# A helical minibinder against a Cohnella JAB domain protein

The starting design is a 65-residue minibinder with three helices. It rests mainly by its first helix against a helix and neighbouring loops of the target, a JAB domain-containing protein from Cohnella. Every structure and every effect on binding described here comes from computation, not from experiment.

Target sequence, possibly one domain of the protein: MKATINVGLENELVHTVRSRLPFESCGVIMGTVTGEVIEASGFRLIRNAAGRPATQFSFHPEDWIEIFFEAQKNQREIVGLFHSHPSGTIVPSESDLAGFVPWKTYWIVGLTEAGHEIGVYAQEPEARWSRLPLEIVSDGSSRRTAPPASSLADPKSV

Starting binder sequence: SEKYVRLDENFIKELRIILKQIGIEKSKELLKKLIERKKRAGKDVEKKDLDKFEEIIKEEIEEQQ

Predicted starting complex, target first:
């Protein structure tokens, strides 16, 4: 199993979460699963409801529920959950591992002054997590990218 | 008319995952909102979909208690 993301969408995700420093950002990755490939095609932010958002994240429950039902209503798949680490590490913390639900993938965006790193993980049997290969695809092959995060489906339905 | 997503096994599994993640108190709040939505729904098809959501949420709440 591997994940793919085009360079344009990767840049948009990274710029979005960087613009919200020093807080951790979180949300969902939209895309498709074809055989052993998980293709990211968009993302949506979920408000971080953690009490200490600079070092923790928690999905705002109302945003989570709304995005889940909206994705299902529009026949769009949530292929992953994501959050950012202002510390730069892409290693899941014990708190991250304890809070992960059995979703297809988890994406961690580590932000450093020098750049960024993205780790993608899938749950193994026995509640273990394995890192997946992430392929960054050039813009020329991916000009059918999802709309910018601010233009994703209107959350006011339901 | 507006239609909710078909309630297949994958959707039900994902909904239960979310309900466990948000916890019992937020699941009860969601249930209350769905019951109020159902009271305002004017069509039998929409009510049947909301009945199924209500059933799943009630089952999960009972499992968490």
């Amino acid at each position: 199993m591997k994940a793919t993301i085009n360079v344009g969408l990767e840049n948009e995700l990274v710029h979005t979460v960087r613009s919200r420093l020093p807080f951790e950002s979180c949300g969902v990755i939209m895309g498709t699963v074809t055989g052993e490939v998980i293709e990211a095609s968009g993302f949506r932010l979920i408000r971080n409801a953690a009490g200490r958002p600079a070092t923790q994240f928690s999905f705002h429950p109302e945003d989570w529920i709304e995005i889940f039902f909206e994705a299902q209503k529009n026949q769009r798949e949530i292929v992953g959950l994501f959050h950012s680490h202002p510390s730069g590490t892409i290693v899941p913390s014990e708190s991250d591992l304890a809070g992960f639900v059995p979703w297809k993938t988890y994406w961690i965006v580590g932000l450093t002054e020098a750049g960024h790193e993205i780790g993608v993980y899938a749950q193994e049997p026995e509640a273990r997590w394995s890192r997946l290969p992430l392929e960054i695809v050039s813009d020329g092959s991916s000009r059918r990218t999802a709309p910018p995060a601010s233009s994703l489906a209107d959350p006011k339905s339901v | 008319s507006e239609k909710y997503v078909r309630l297949d096994e994958n959707f039900i599994k994902e909904l239960r995952i979310i309900l466990k993640q948000i916890g019992i108190e937020k699941s009860k709040e969601l249930l209350k909102k769905l019951i109020e939505r159902k009271k305002r729904a004017g069509k039998d098809v929409e009510k049947k979909d909301l009945d199924k959501f209500e059933e799943i949420i009630k089952e999960e709440i009972e499992e968490q208690q």

On binder helix 1, Phe11, Glu14, Leu15, Ile17, Ile18 and Ile22 cover a largely nonpolar target surface that includes Trp64, Ile65, Phe68, Phe69 and Trp103. Binder Gln21 hydrogen-bonds to target Trp64, and binder Val5 lies against target Gln72 and Lys73. Helix 2 touches the target through Lys26 and Leu30, and helix 3 through Phe53.

Each candidate is made from the best design so far, and its swaps carry forward only if it is predicted to improve on that design.

## Helix 1 and the target's aromatic patch

What happens when binder Glu2 goes to Ser and Glu14 to Leu?

Prediction: The pair is very harmful in the model. Glu2 has no steady contact, whereas Glu14 lies against target Phe68 and Trp103 and forms a salt bridge with target Lys104. The candidate cannot be placed reliably on the target. Losing the bridge is a plausible cause, but the two swaps are not separated.

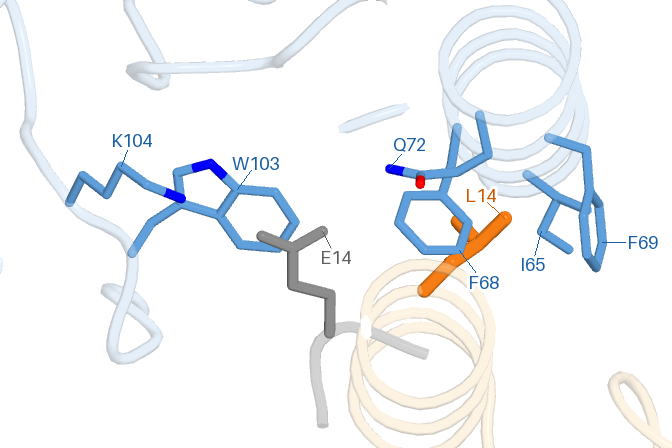
Glu14 to Leu, laid onto the earlier pose, with the old side chain gray, the new one orange and target residues including Phe68, Trp103 and Lys104 blue. The close-ups each come from a single predicted structure, whose polar contacts are dashed; the text counts only contacts that most of the models share.

How does the binder fare with Phe11 to Leu together with Ile17 to Val?

Prediction: It is far less likely to bind, by the model. Phe11 rests on target Phe68, Phe69 and Gln72, and Ile17 on the target loop at Val101, Pro102 and Trp103. Both replacements are smaller and may loosen the fit, though no trustworthy pose emerges to show how.

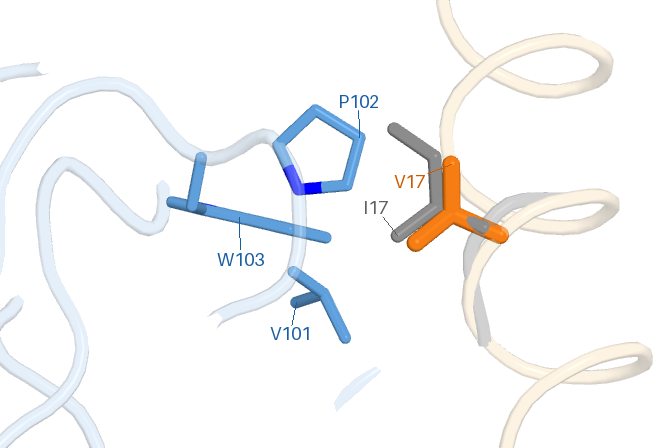
Ile17 to Val beside target Val101, Pro102 and Trp103.

What does Leu15 to Val do, in the middle of binder helix 1?

Prediction: The modelled interaction gets much weaker. Leu15 reaches the rings of target Phe68 and Phe69, and with valine the binder's position becomes uncertain. Valine is shorter and branches next to the backbone, so it may both fall short of the rings and suit the helix less well.

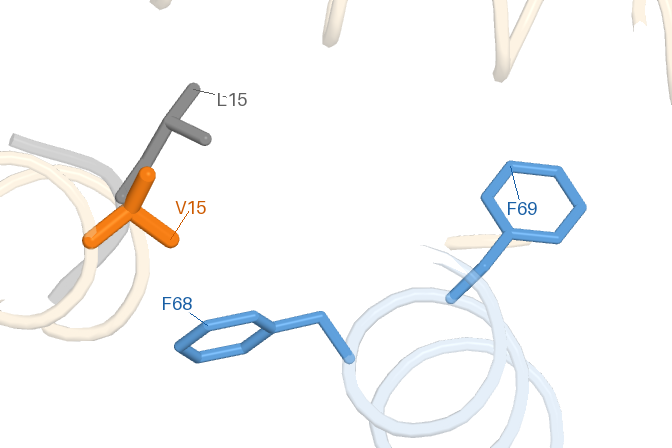
Leu15 to Val facing target Phe68 and Phe69.

One turn along the binder, what is the effect of Ile18 to Thr?

Prediction: This swap is predicted to be very harmful. Ile18 sits among target Trp64, Ile65, Phe68 and Trp103, at the heart of the nonpolar patch. The candidate has no dependable pose, but threonine would presumably leave space unfilled and bury a hydroxyl group that prefers water.

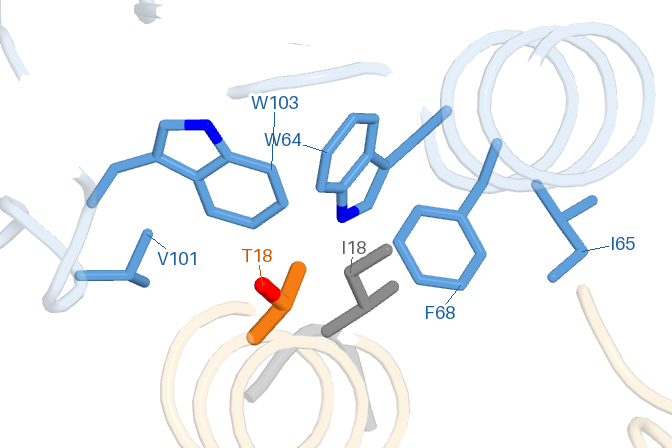
Ile18 to Thr among target Trp64, Ile65, Phe68 and Trp103.

What follows from binder Phe11 to Leu on its own?

Prediction: Binding becomes far less likely in the model. The ring that meets target Phe68, Phe69 and Gln72 is gone, and no clear arrangement replaces the old one. Leucine is also hydrophobic, which suggests that the size or flat aromatic face of phenylalanine matters here.

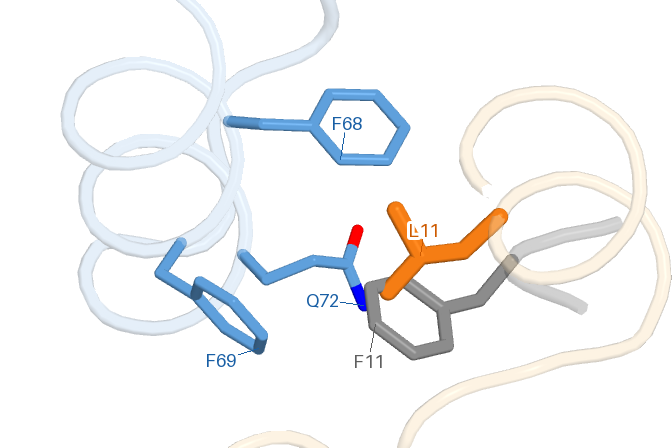
Phe11 to Leu next to target Phe68, Phe69 and Gln72.

## The patch and its borders

On binder helix 2, how does Lys33 to Leu turn out?

Prediction: The modelled interaction gets weaker. Lys33 only grazes target Glu62, and the leucine candidate's placement is unsure. So faint a contact explains little, although a positive charge near that acidic side chain may be useful even at a distance.

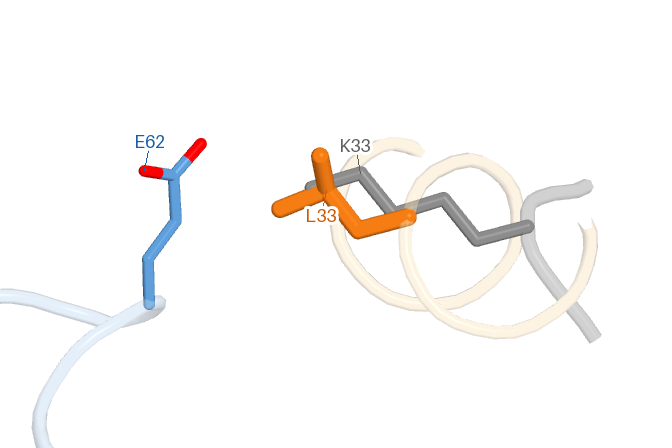
Lys33 to Leu near target Glu62.

Suppose binder Phe11 to Leu is combined with Gln21 to Arg. What then?

Prediction: The combination is computed to be very harmful. It removes the ring at position 11 and the glutamine that hydrogen-bonds to target Trp64 and touches Val101, leaving no credible pose. Since Phe11 to Leu does great damage alone, arginine's own effect cannot be read here.

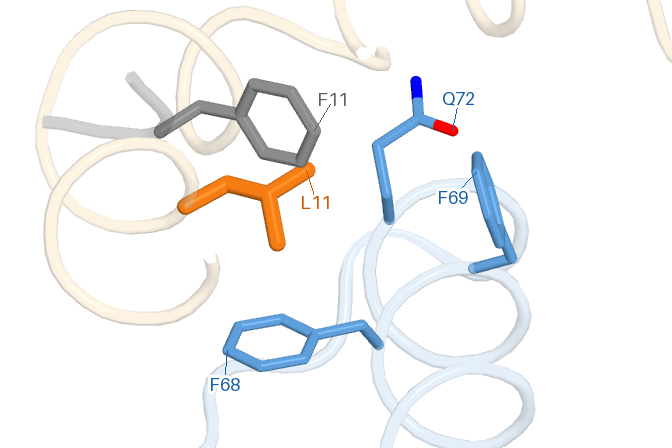
Phe11 to Leu in this pair, with target Phe68, Phe69 and Gln72.

What comes of pairing binder Glu14 to Leu with Ile22 to Val?

Prediction: By the model, this candidate is much less likely to bind. Ile22 normally covers target Pro61 and Ile65, and valine offers one carbon less, while leucine at 14 cannot pair with target Lys104. The new contacts are unresolved. Glu14 to Leu is a suspect because it appears in two poor candidates, but neither isolates it.

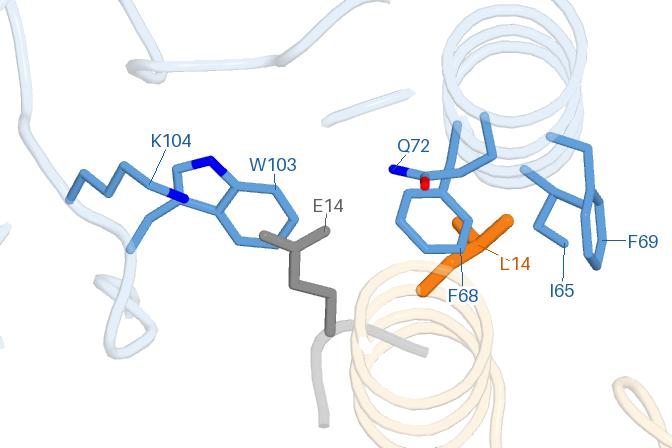
Glu14 to Leu, laid onto the earlier pose, near target Phe68, Trp103 and Lys104.

How does the binder respond to Ile22 to Met alone?

Prediction: The swap is expected to be harmful. Isoleucine presents a compact, branched surface to target Pro61 and Ile65, and with methionine the complex is poorly defined. A longer, more flexible chain may fit this spot less neatly despite being similarly nonpolar.

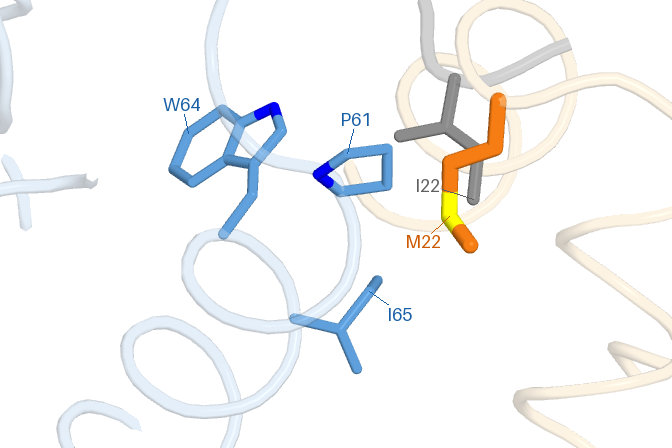
Ile22 to Met beside target Pro61, Trp64 and Ile65.

On binder helix 3, what does Phe53 to Trp bring?

Prediction: It is predicted to be harmless, with no clear gain. Phenylalanine touches target Phe69, and tryptophan keeps that contact while also reaching Gln72. There seems to be room for the larger ring, but an added contact need not be an advantage. Phe53 stays.

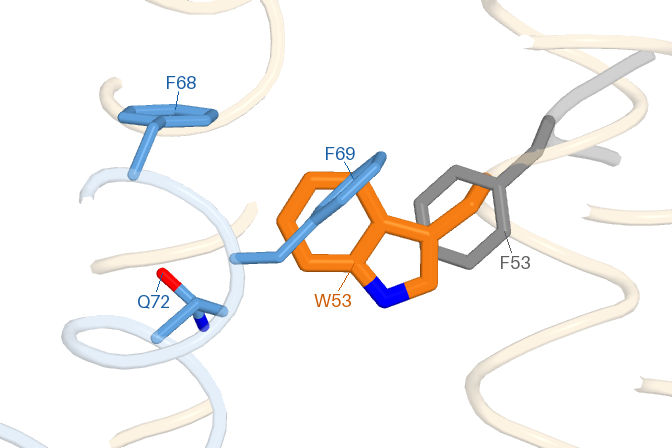
Phe53 to Trp with target Phe68, Phe69 and Gln72.

Back on binder helix 1, what is the result of Glu14 to Pro?

Prediction: A much weaker modelled interaction results. Glu14's contacts with target Phe68, Trp103 and Lys104 give way to an uncertain pose. Proline lacks both the charge and the backbone hydrogen that a helix uses for bonding, so it may also distort the main binding helix.

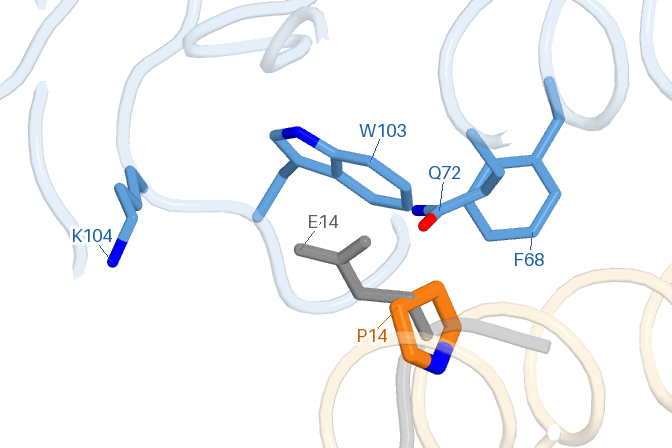
Glu14 to Pro near target Phe68, Trp103 and Lys104.

Near the start of binder helix 2, how does Lys26 to Ser fare?

Prediction: The swap is predicted to be helpful, and Ser26 joins the best design so far. Both side chains touch target Pro61, so the contacts do not explain the gain. Perhaps a small residue sits more easily there than a long, flexible one.

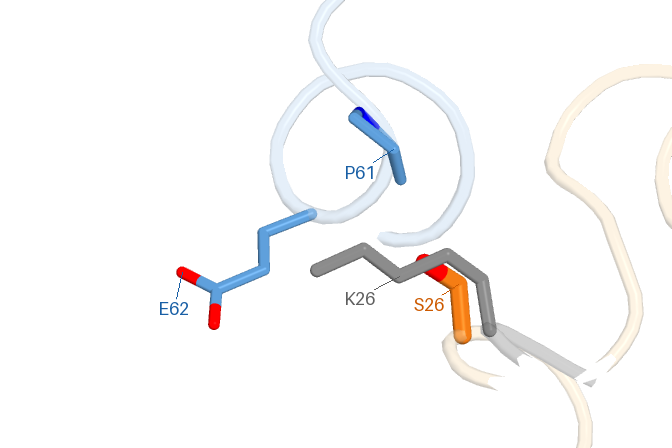
Lys26 to Ser beside target Pro61 and Glu62.

With Ser26 in place, what does binder Gln21 to Phe do?

Prediction: The model makes binding far less likely. Glutamine hydrogen-bonds to target Trp64 and leans on Val101, whereas the phenylalanine candidate finds no convincing position. The ring cannot supply that side-chain hydrogen bond and may be too bulky, even among nonpolar neighbours.

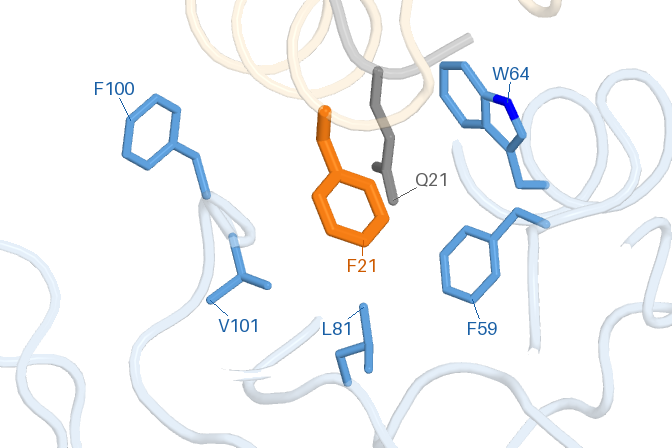
Gln21 to Phe among target Phe59, Trp64, Phe100 and Val101.

## Helix 2 along the target's helix

What is the outcome of binder Leu30 to Ala?

Prediction: The modelled interaction gets stronger, and Ala30 is carried forward. Leu30 lies on target Ile65 and Phe69, while alanine, in a shifted pose, meets Pro61, Glu62 and Ile65. Binder Lys33 now rests against target Glu62, and target Glu66 gains a contact with binder Leu34 and a salt bridge with binder Arg37. The smaller side chain apparently lets more of helix 2 settle against the target.

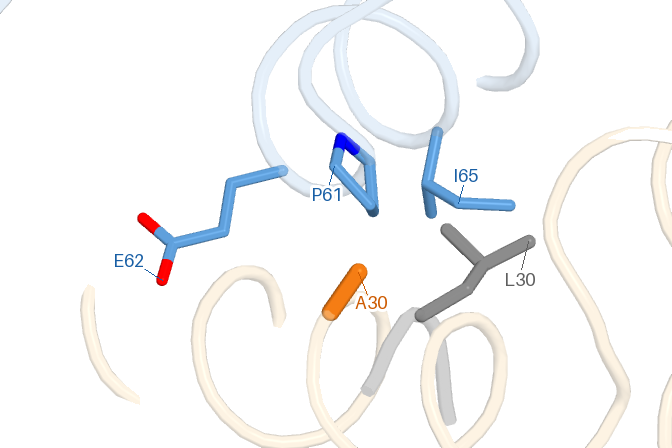
Leu30 to Ala, with the old binder laid onto the new pose, beside target Pro61, Glu62 and Ile65.

How do binder Lys13 to Glu and Arg37 to Lys work out together?

Prediction: This candidate is more likely to bind, by the model, and both swaps are kept. Position 13, on helix 1, has no steady target contact before or after. Lys37 preserves the salt bridge to target Glu66 and also lies against that residue. A closer fit or the change in overall charge could contribute, so neither swap can take the credit alone.

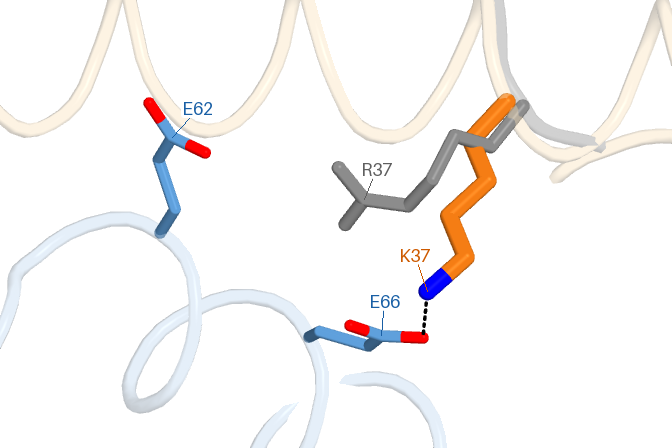
Arg37 to Lys with target Glu62 and Glu66.

Next door on the binder, what does Lys38 to Leu change?

Prediction: The swap is computed to be harmful. Lys38 lies near the like charge of target Lys73, and leucine makes no lasting contact. Binder Tyr4, Val5 and Arg6 gain contacts, but binder Leu34 loses target Glu66, and binder Val45 and Asp49 lose target Phe69. Those losses may outweigh any relief from repulsion.

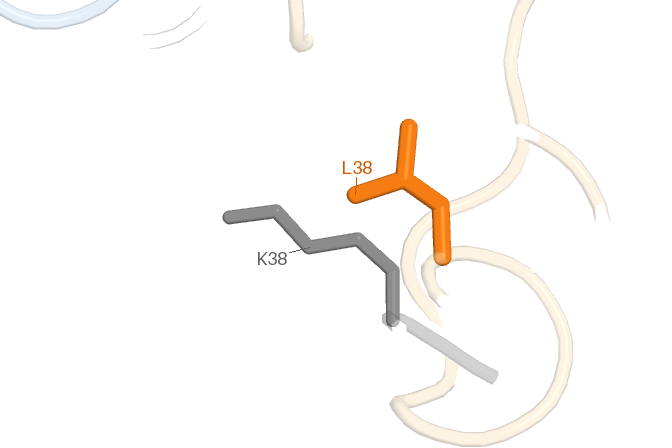
Lys38 to Leu, with no target residue close enough to be drawn.

## Around target Phe69 and the end of its helix

Early in binder helix 1, what happens with Leu7 to Tyr?

Prediction: Binding is less likely, according to the model. Leu7 has no regular partner on the target, while tyrosine reaches Gln72. Meanwhile target Ile65 gains binder Phe53 and loses binder Leu31. The larger ring may rearrange how the helices meet the target, at a cost that its own contact does not repay.

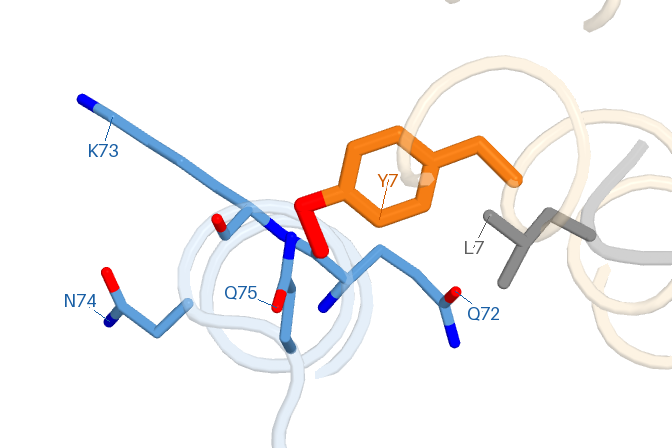
Leu7 to Tyr, with the old binder laid onto the new pose, near target Gln72, Lys73, Asn74 and Gln75.

What does binder Val5 to Ile do?

Prediction: The modelled interaction becomes much weaker. In the best design so far, Val5 no longer touches the target steadily, and isoleucine does not either. The losses are elsewhere: binder Leu31 leaves target Ile65, binder Val45 leaves target Phe69, and binder Lys33 loses its salt bridge to target Glu62. An indirect effect on the binder's own packing is possible, but local contacts do not explain it.

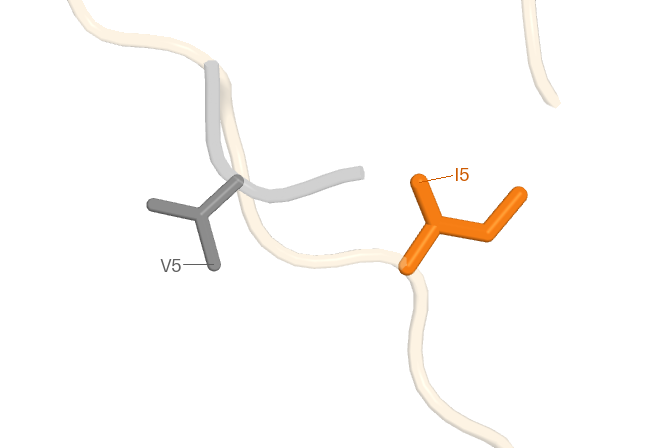
Val5 to Ile, with the old binder laid onto the new pose and no target residue near enough to be drawn.

On binder helix 2, how does Leu31 to Val turn out?

Prediction: It is predicted to be harmful. Leu31 spans target Ile65 and Phe69, whereas valine only brushes Ile65. Binder Glu46 gains a salt bridge to target Lys73, binder Lys38 no longer sits near that lysine, and target Phe69 trades binder Val45 for Leu50. These adjustments seem not to make up for the shorter reach.

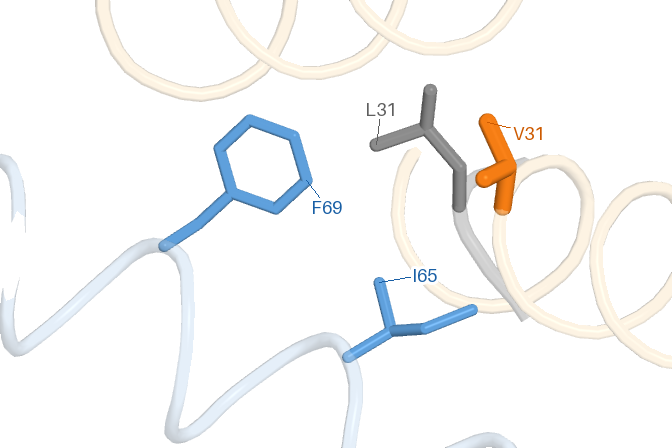
Leu31 to Val facing target Ile65 and Phe69.

## The whole interface

The best design overall carries Lys13 to Glu, Lys26 to Ser, Leu30 to Ala and Arg37 to Lys. By the model, it is far more likely to bind than the starting design, and its interface is predicted with confidence.

Final binder sequence: SEKYVRLDENFIEELRIILKQIGIESSKEALKKLIEKKKRAGKDVEKKDLDKFEEIIKEEIEEQQ

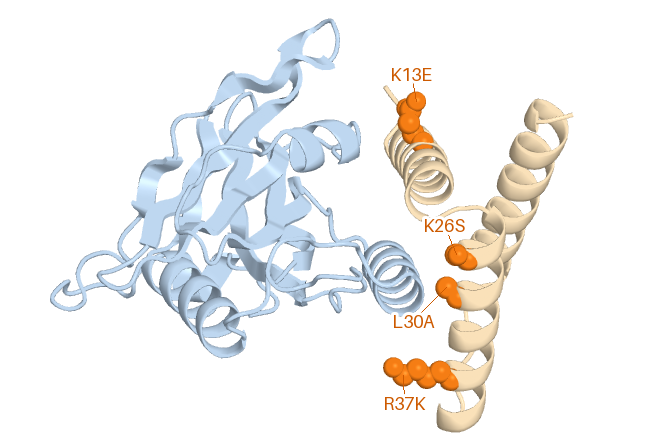
The final complex, with the target pale blue, the binder pale orange and the side chains that differ from the start as orange spheres.

The predictions favor a binder whose first helix fits the target's aromatic patch closely: a ring at Phe11, full-sized nonpolar side chains at Leu15 and Ile18, and isoleucine over methionine at 22. Ile17 covers the target's loop, though its role is not isolated. Two polar binder residues belong on this face: Gln21, which hydrogen-bonds to target Trp64, and Glu14, which still lies on target Phe68 and Trp103 although its starting salt bridge is absent from the final complex.

On binder helix 2, the predictions favor small residues at 26 and 30 near target Pro61, and leucine's reach at 31. Binder Leu34 adds packing, and lysines at 33 and 37 pair with target Glu62 and Glu66. On helix 3, either Phe or Trp at 53 suits target Phe69.

They weigh against shrinking the nonpolar anchors, putting proline in helix 1 or replacing Gln21 with a ring. They also disfavor added bulk at binder positions 5 and 7, and leucine in place of Lys33 or Lys38, even where a residue seems to offer the target little.